# Editing a helical minibinder against a Xanthomonadales phage-related protein

Target, a phage-related protein from Xanthomonadales (possibly one domain of it): MTRESGLNDVHIDHIFAIELALEGLLPLLIDASPKRNEAIALLQTWAELETSKYEEIQLGELANTVLKRVHSMR

Starting binder, 87 residues: SSERVRVLRRAYDKLLRALENLKPEWRRLIRRLYEEFAEAGEDDEDFEEALEEFVEMFSGRMKVTQQALDLFEELLEDLEEEEEEDD

A model of the two together, with the target as the first chain:
């Protein structure tokens, strides 16, 4: 991150960093949870949204990433 | 294990703080972008539409991040309740 990137670039980098951390940590939490199957079902619902809205598409992409990682732990 | 739960709680606290710090910065960015567009004085409908789409995309991504964080905390609370029963 550079000072010459502008304010817009800093905000984008920060939100991506938070999302990357969540994508890495959520699988660990889900796998350990007594509600593992419920969490997987919720993520499948997010991944299967039929939409053209940006936030719903992004939610589905996050859900698919987390689901892939949870499944790879087994 | 209880150590893994404690690490996850600390991670959640840091991620929540980061997201909450980002919200006022994002609001200031939105205000500045619209102020700069207004100062240009141009009636450029295509540029205004592009600006609105950018604002919607980033705001939507923040909402997605919040939803994932809410799920994180819900599952974390369940694990913490199990740890408290062992004490």
């Amino acid at each position: 991150m550079t000072r010459e990137s502008g304010l817009n670039d800093v905000h984008i980098d920060h939100i991506f960093a938070i999302e990357l951390a969540l994508e890495g940590l959520l699988p660990l939490l889900i796998d350990a949870s007594p509600k593992r199957n419920e969490a997987i079902a919720l993520l499948q619902t997010w991944a299967e949204l039929e939409t053209s809205k940006y936030e719903e598409i992004q939610l589905g992409e996050l859900a698919n990433t987390v689901l892939k990682r949870v499944h790879s732990m087994r | 294990s209880s150590e893994r739960v404690r690490v996850l709680r600390r991670a959640y606290d840091k991620l929540l703080r980061a997201l909450e710090n980002l919200k006022p910065e994002w609001r200031r960015l939105i205000r500045r972008l619209y102020e700069e567009f207004a100062e240009a004085g141009e009636d450029d409908e295509d540029f205004e539409e592009a600006l609105e789409e950018f604002v919607e995309m980033f705001s939507g991504r923040m909402k997605v991040t919040q939803q994932a964080l809410d799920l994180f905390e819900e599952l974390l609370e369940d694990l913490e309740e199990e740890e408290e029963e062992d004490d």

The site is a largely helical, hydrophobic surface of the target, running from L7 and H11 through I15, I18 and L22 to L26 and L29. Beside it lie W46, Y54, L59 and L62, along with the charged E19, K35 and E55. The binder covers it with two helices, the second making most of the contacts. All structures and outcomes here are model predictions, untested by experiment.

## M to L at position 62

This edit on the binder's second helix is expected to leave affinity about the same. Methionine only grazes target I15, and so does leucine, so the swap changes little locally. The starting design remains the running best.

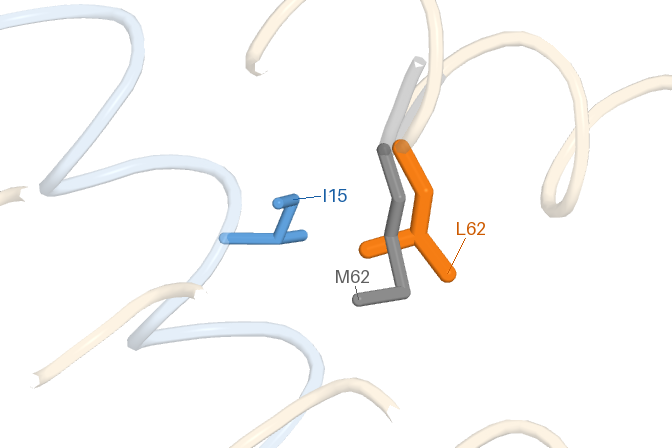
M to L at binder position 62 beside target I15, with the old side chain gray, the new one orange and target residues blue. Here and below, any dashes link polar atoms that lie close in one sampled model; a bond that most other predictions lack is treated as absent in the text.

## Q to R at position 67

Arginine here is expected to enhance affinity. Both side chains lie against target L59, while elsewhere binder M57 gains a backbone hydrogen bond with target Q58 and binder M62 settles against target I15. A positive charge may also suit the nearby target E55, though no salt bridge appears in this model. R67 is carried forward.

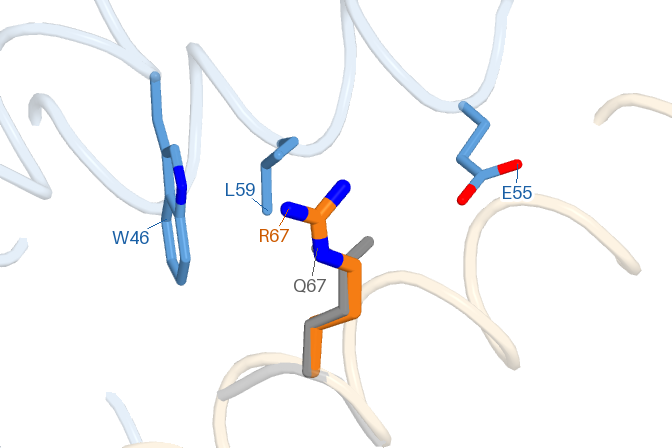
Q to R at binder position 67, with target W46, E55 and L59.

## L to K at position 79

A large reduction in affinity is expected from this edit. Near the end of the second helix, leucine rests against target L29 and A32. Lysine finds no stable partner, and the binder shifts on the target. The likely cause is that a charged side chain cannot maintain this hydrophobic contact. L79 stays.

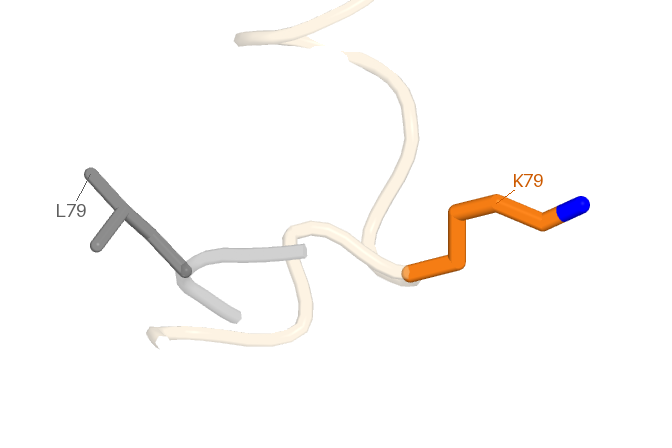
L to K at binder position 79, with the old binder superimposed on the new pose and no target residue near enough to draw.

## G to A at position 60

This variant is expected to enhance affinity. Glycine hardly reaches target E55 and Q58, whereas alanine's methyl group sits against target Y54 and E55. It plausibly fills a small gap, and alanine also favors a helix more than glycine does. Farther along, binder L76 gains contact with target L29. A60 joins R67 in the running best.

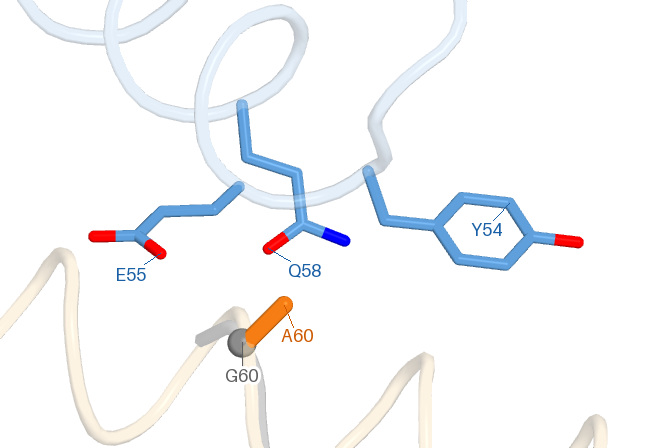
G to A at binder position 60, with target Y54, E55 and Q58.

## E to K at position 25 and F to P at position 72

Together these edits are expected to reduce affinity sharply. On the first helix, binder E25 hydrogen-bonds to the backbone of target H11, while lysine merely touches that residue. Binder F72 spans target L22, L25, L26 and L29, but proline reaches only L26. Losing a broad aromatic contact and putting proline inside a helix seems the likelier cause, although the two edits are not separated. Neither is kept.

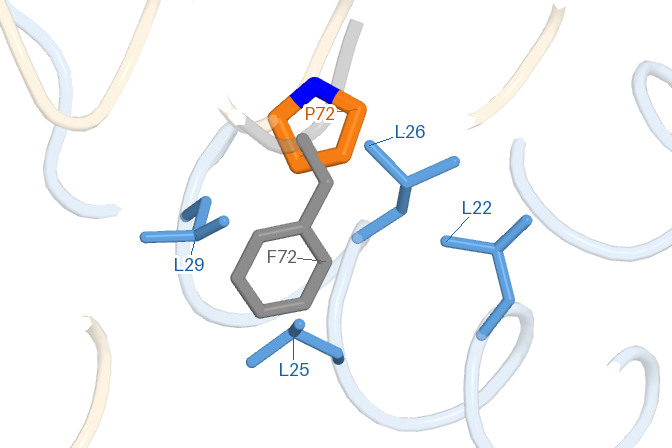
F to P at binder position 72, with target L22, L25, L26 and L29.

## F to L at position 54 and D to H at position 78

The pair is expected to reduce affinity. Binder position 54 is marginal either way, brushing target I12 as phenylalanine and target L7 and N8 as leucine. Binder D78 touches target P34 and forms a salt bridge with target K35. The mostly neutral histidine stays beside K35 but loses the bridge and the P34 contact. That could explain the decline, but a share for position 54 cannot be excluded. Both edits are dropped.

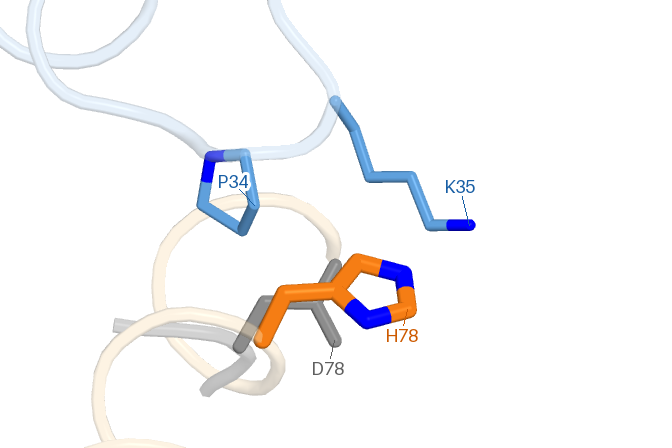
D to H at binder position 78, with target P34 and K35.

## R to V at position 67 and L to I at position 71

Affinity is expected to fall with this combination. In the running best, binder R67 now forms a salt bridge with target E55 as well as touching target L59. Valine gives up both for target W46. At binder position 71, isoleucine keeps leucine's contact with target W46 but loses target L26. New salt bridges, from binder K63 to target E55 and binder E74 to target K35, apparently do not compensate. Either edit could be responsible, and neither is retained.

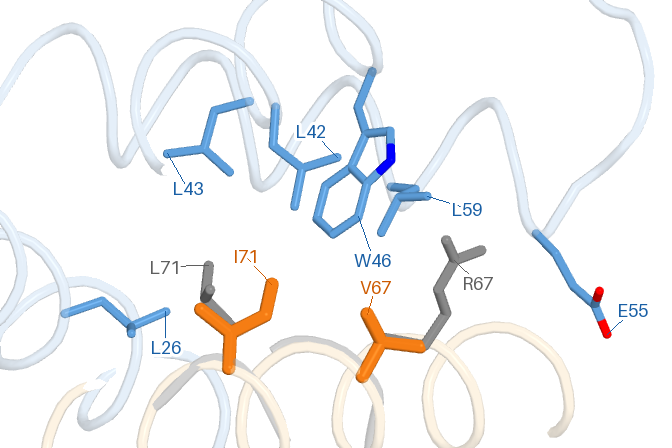
R to V at binder position 67 and L to I at 71, with target L26, L42, L43, W46, E55 and L59.

## L to F at position 76

Phenylalanine at this position is expected to reduce affinity greatly. Both side chains touch target L29, so the contacts do not explain the result. The rigid ring may fit poorly where leucine fits well, but that is conjecture. The binder keeps L76.

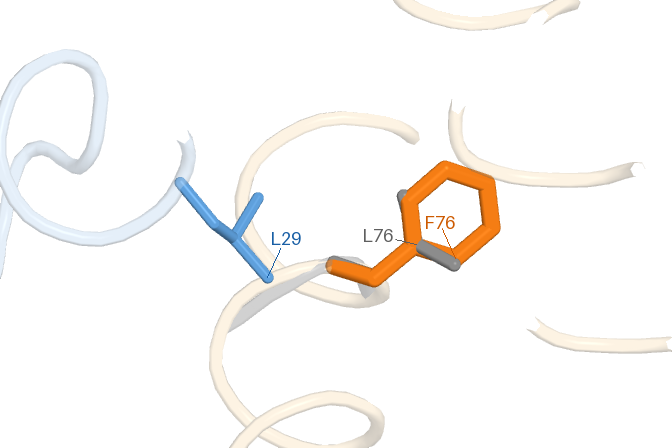
L to F at binder position 76, with target L29.

## A to L at position 68 and L to Y at position 71

These edits are jointly expected to reduce affinity. Binder L68 keeps alanine's contact with target L62 and adds target W46. Binder Y71 leaves target L26 and W46 for A39 and L42. Nearby, binder V64 loses target L62 and binder R67 loses target L59. Two larger side chains a helical turn apart may crowd this stretch, though their separate effects are unknown. The running best is unchanged.

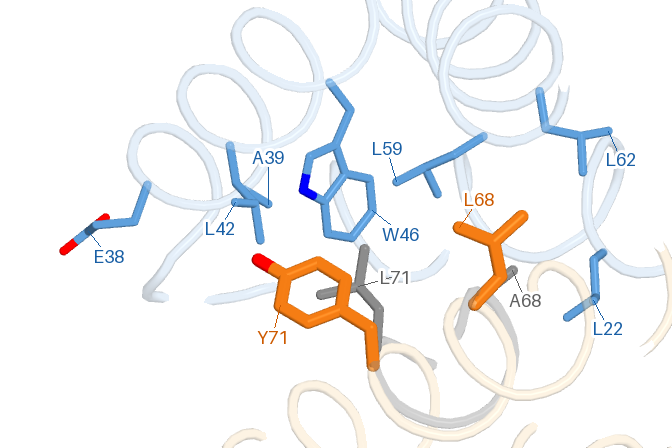
A to L at binder position 68 and L to Y at 71, with target L22, E38, A39, L42, W46, L59 and L62.

## E to I at position 53

Little change in affinity is expected. Glutamate both touches and hydrogen-bonds to target Y54, while isoleucine keeps only the nonpolar contact. The hydrogen bond therefore seems dispensable or easily offset. E53 stays.

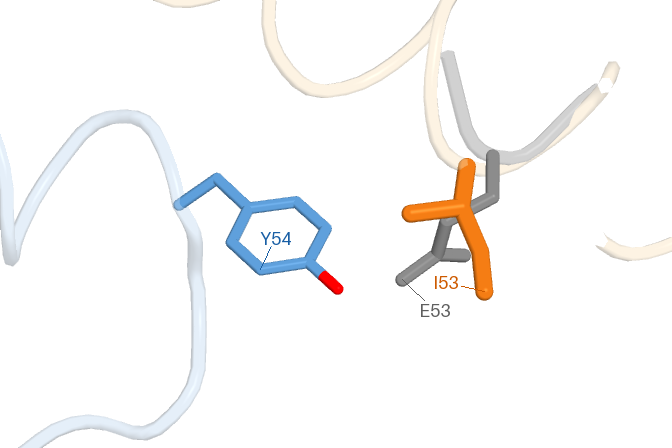
E to I at binder position 53, with target Y54.

## L to F at position 71

This variant is expected to bind about as strongly as the running best. Phenylalanine retains leucine's contacts with target L26 and W46 and extends to A39, L42 and L43. However, binder V64 again loses target L62 and binder R67 loses target L59, so the gains may be cancelled. Since both losses occur with A68 intact, bulk at position 71 seems enough to cause them. The edit is not adopted.

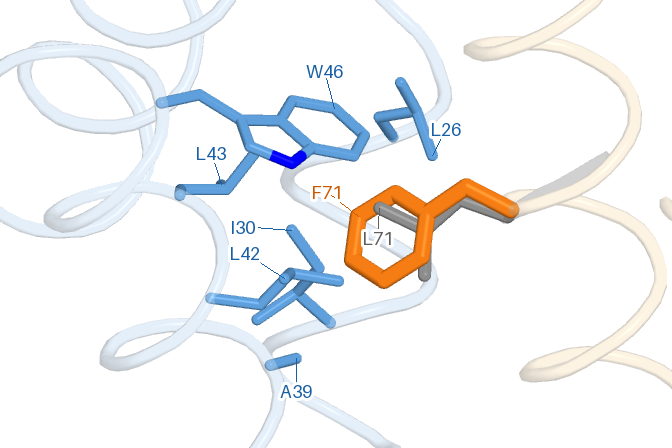
L to F at binder position 71, with target L26, I30, A39, L42, L43 and W46.

## R to D at position 28

Reversing this charge on the first helix is expected to leave affinity essentially unchanged. Neither side chain makes a lasting contact with the target, which probably explains the tolerance. R28 remains.

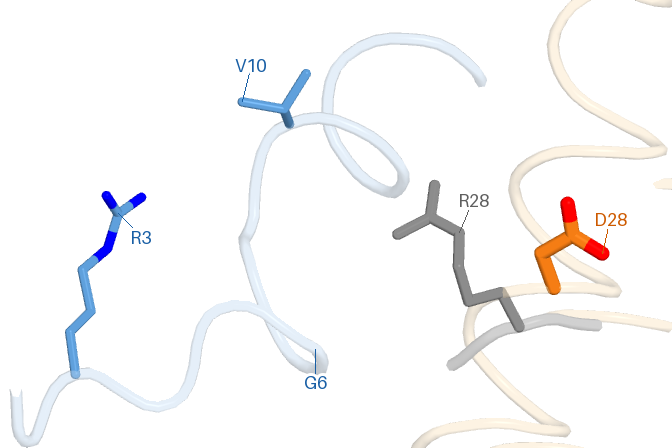
R to D at binder position 28, with target R3, G6 and V10.

## K to R at position 63 and T to N at position 65

The two edits together are expected to enhance affinity. Binder K63 only touches target E55, while arginine adds a salt bridge to it. Binder T65 lies against target I15 and I18. Asparagine instead hydrogen-bonds to the backbone of I15 and meets target I18, E19 and L22, so its amide has a polar partner within a largely hydrophobic patch. Binder E53 and E56 lose contact with target Y54, while binder R61 gains a hydrogen bond to target Q58. Either edit or both may supply the benefit, and both are carried forward.

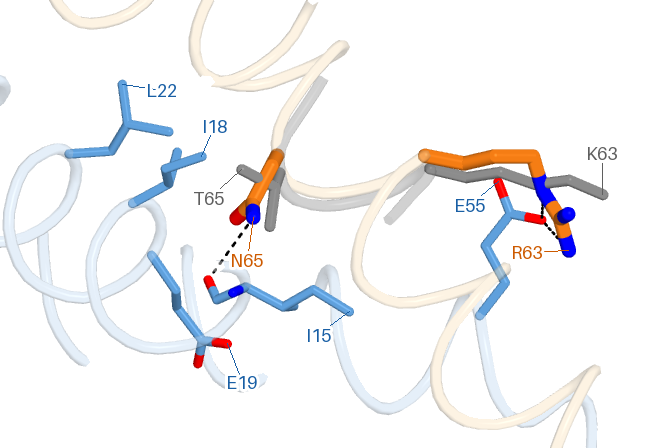
K to R at binder position 63 and T to N at 65, with target I15, I18, E19, L22 and E55.

## M to R at position 57

No appreciable change in affinity is expected here. Arginine lies against target Y54 as methionine does, suggesting that either long, flexible side chain can cover the ring. M57 is retained.

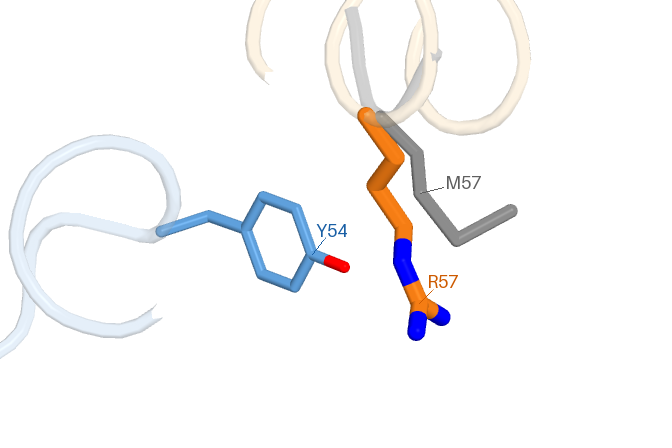
M to R at binder position 57, with target Y54.

## L to E at position 29

The expected affinity stays roughly level. On the binder's first helix, leucine meets target L7, N8 and H11, and glutamate keeps L7 and H11. This part of the interface may be exposed enough for the charge to stay in water. The running best keeps its leucine.

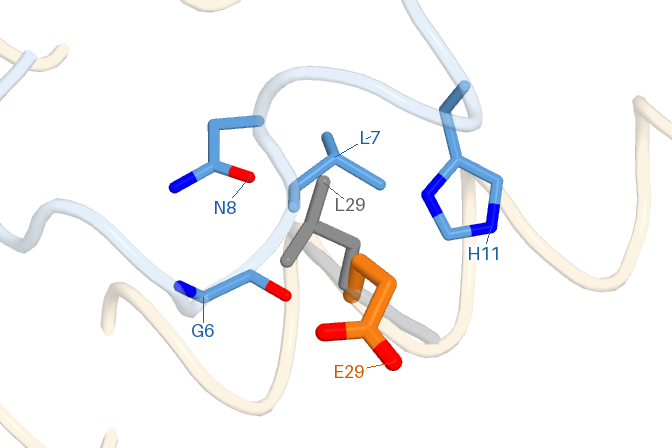
L to E at binder position 29, with target G6, L7, N8 and H11.

## R to D at position 61

This edit is expected to reduce affinity severely. Binder R61 lies along target I15, F16 and Q58, forms a salt bridge with E19, and hydrogen-bonds to Y54 and Q58. Aspartate only skims I15, Y54 and Q58. It is probably too short to replace that network, and its charge would repel target E19. R61 stays.

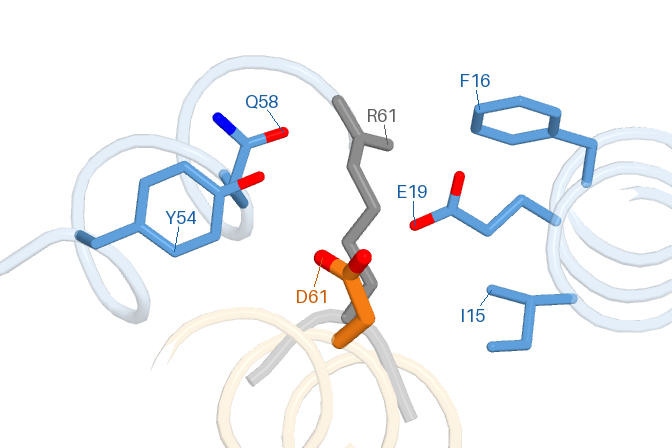
R to D at binder position 61, with target I15, F16, E19, Y54 and Q58.

## F to A at position 58

Affinity is expected to hold about steady. Phenylalanine contacts target I12, I15 and F16, while alanine scarcely reaches I12 and I15. Binder L71 gains target L42, but the contacts do not clearly explain why removing the ring costs so little. The edit is not carried forward.

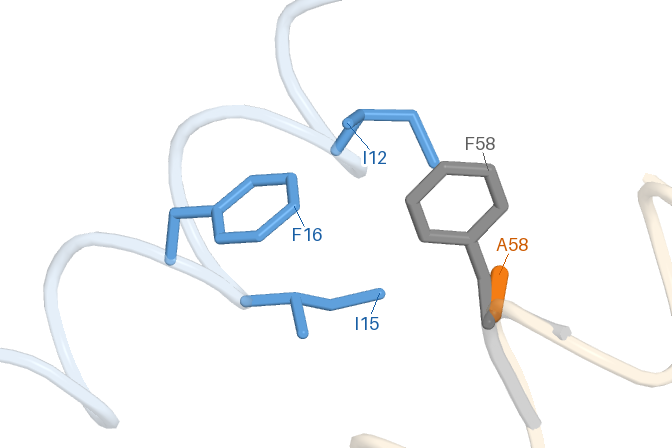
F to A at binder position 58, with target I12, I15 and F16.

## The final design and what the target favors

The best design overall carries G to A at position 60, K to R at 63, T to N at 65 and Q to R at 67. Its interface is modelled with confidence, and it is expected to bind far more strongly than the starting design.

Final sequence: SSERVRVLRRAYDKLLRALENLKPEWRRLIRRLYEEFAEAGEDDEDFEEALEEFVEMFSARMRVNQRALDLFEELLEDLEEEEEEDD

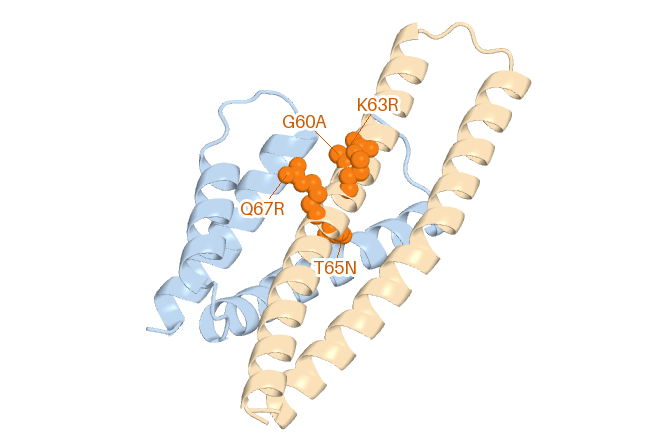
The final complex, with the target pale blue, the binder pale orange and side chains that differ from the start as orange spheres.

The predictions favor an interface carried by the binder's second helix. In its middle, they favor a long, positive side chain at 61 to reach target E19, Y54 and Q58, with alanine at 60 and arginine at 67. Arginine at 63 facing target E55 and asparagine at 65 facing the target I15 backbone are favored as a pair.

Toward the helix's end, the predictions favor hydrophobic side chains against the target's leucine-rich patch, with leucine at binder positions 76 and 79. F72, and D78 opposite target K35, also look worth keeping, though each was changed only alongside another edit. Binder positions 28, 29, 53, 57, 58 and 62 tolerate the substitutions tried, and 71 accepts phenylalanine without benefit.

The predictions argue most clearly against aspartate at 61, phenylalanine at 76 and lysine at 79. On the evidence of paired edits, they also discourage proline at 72, valine at 67 with isoleucine at 71, and enlarging 68 and 71 together.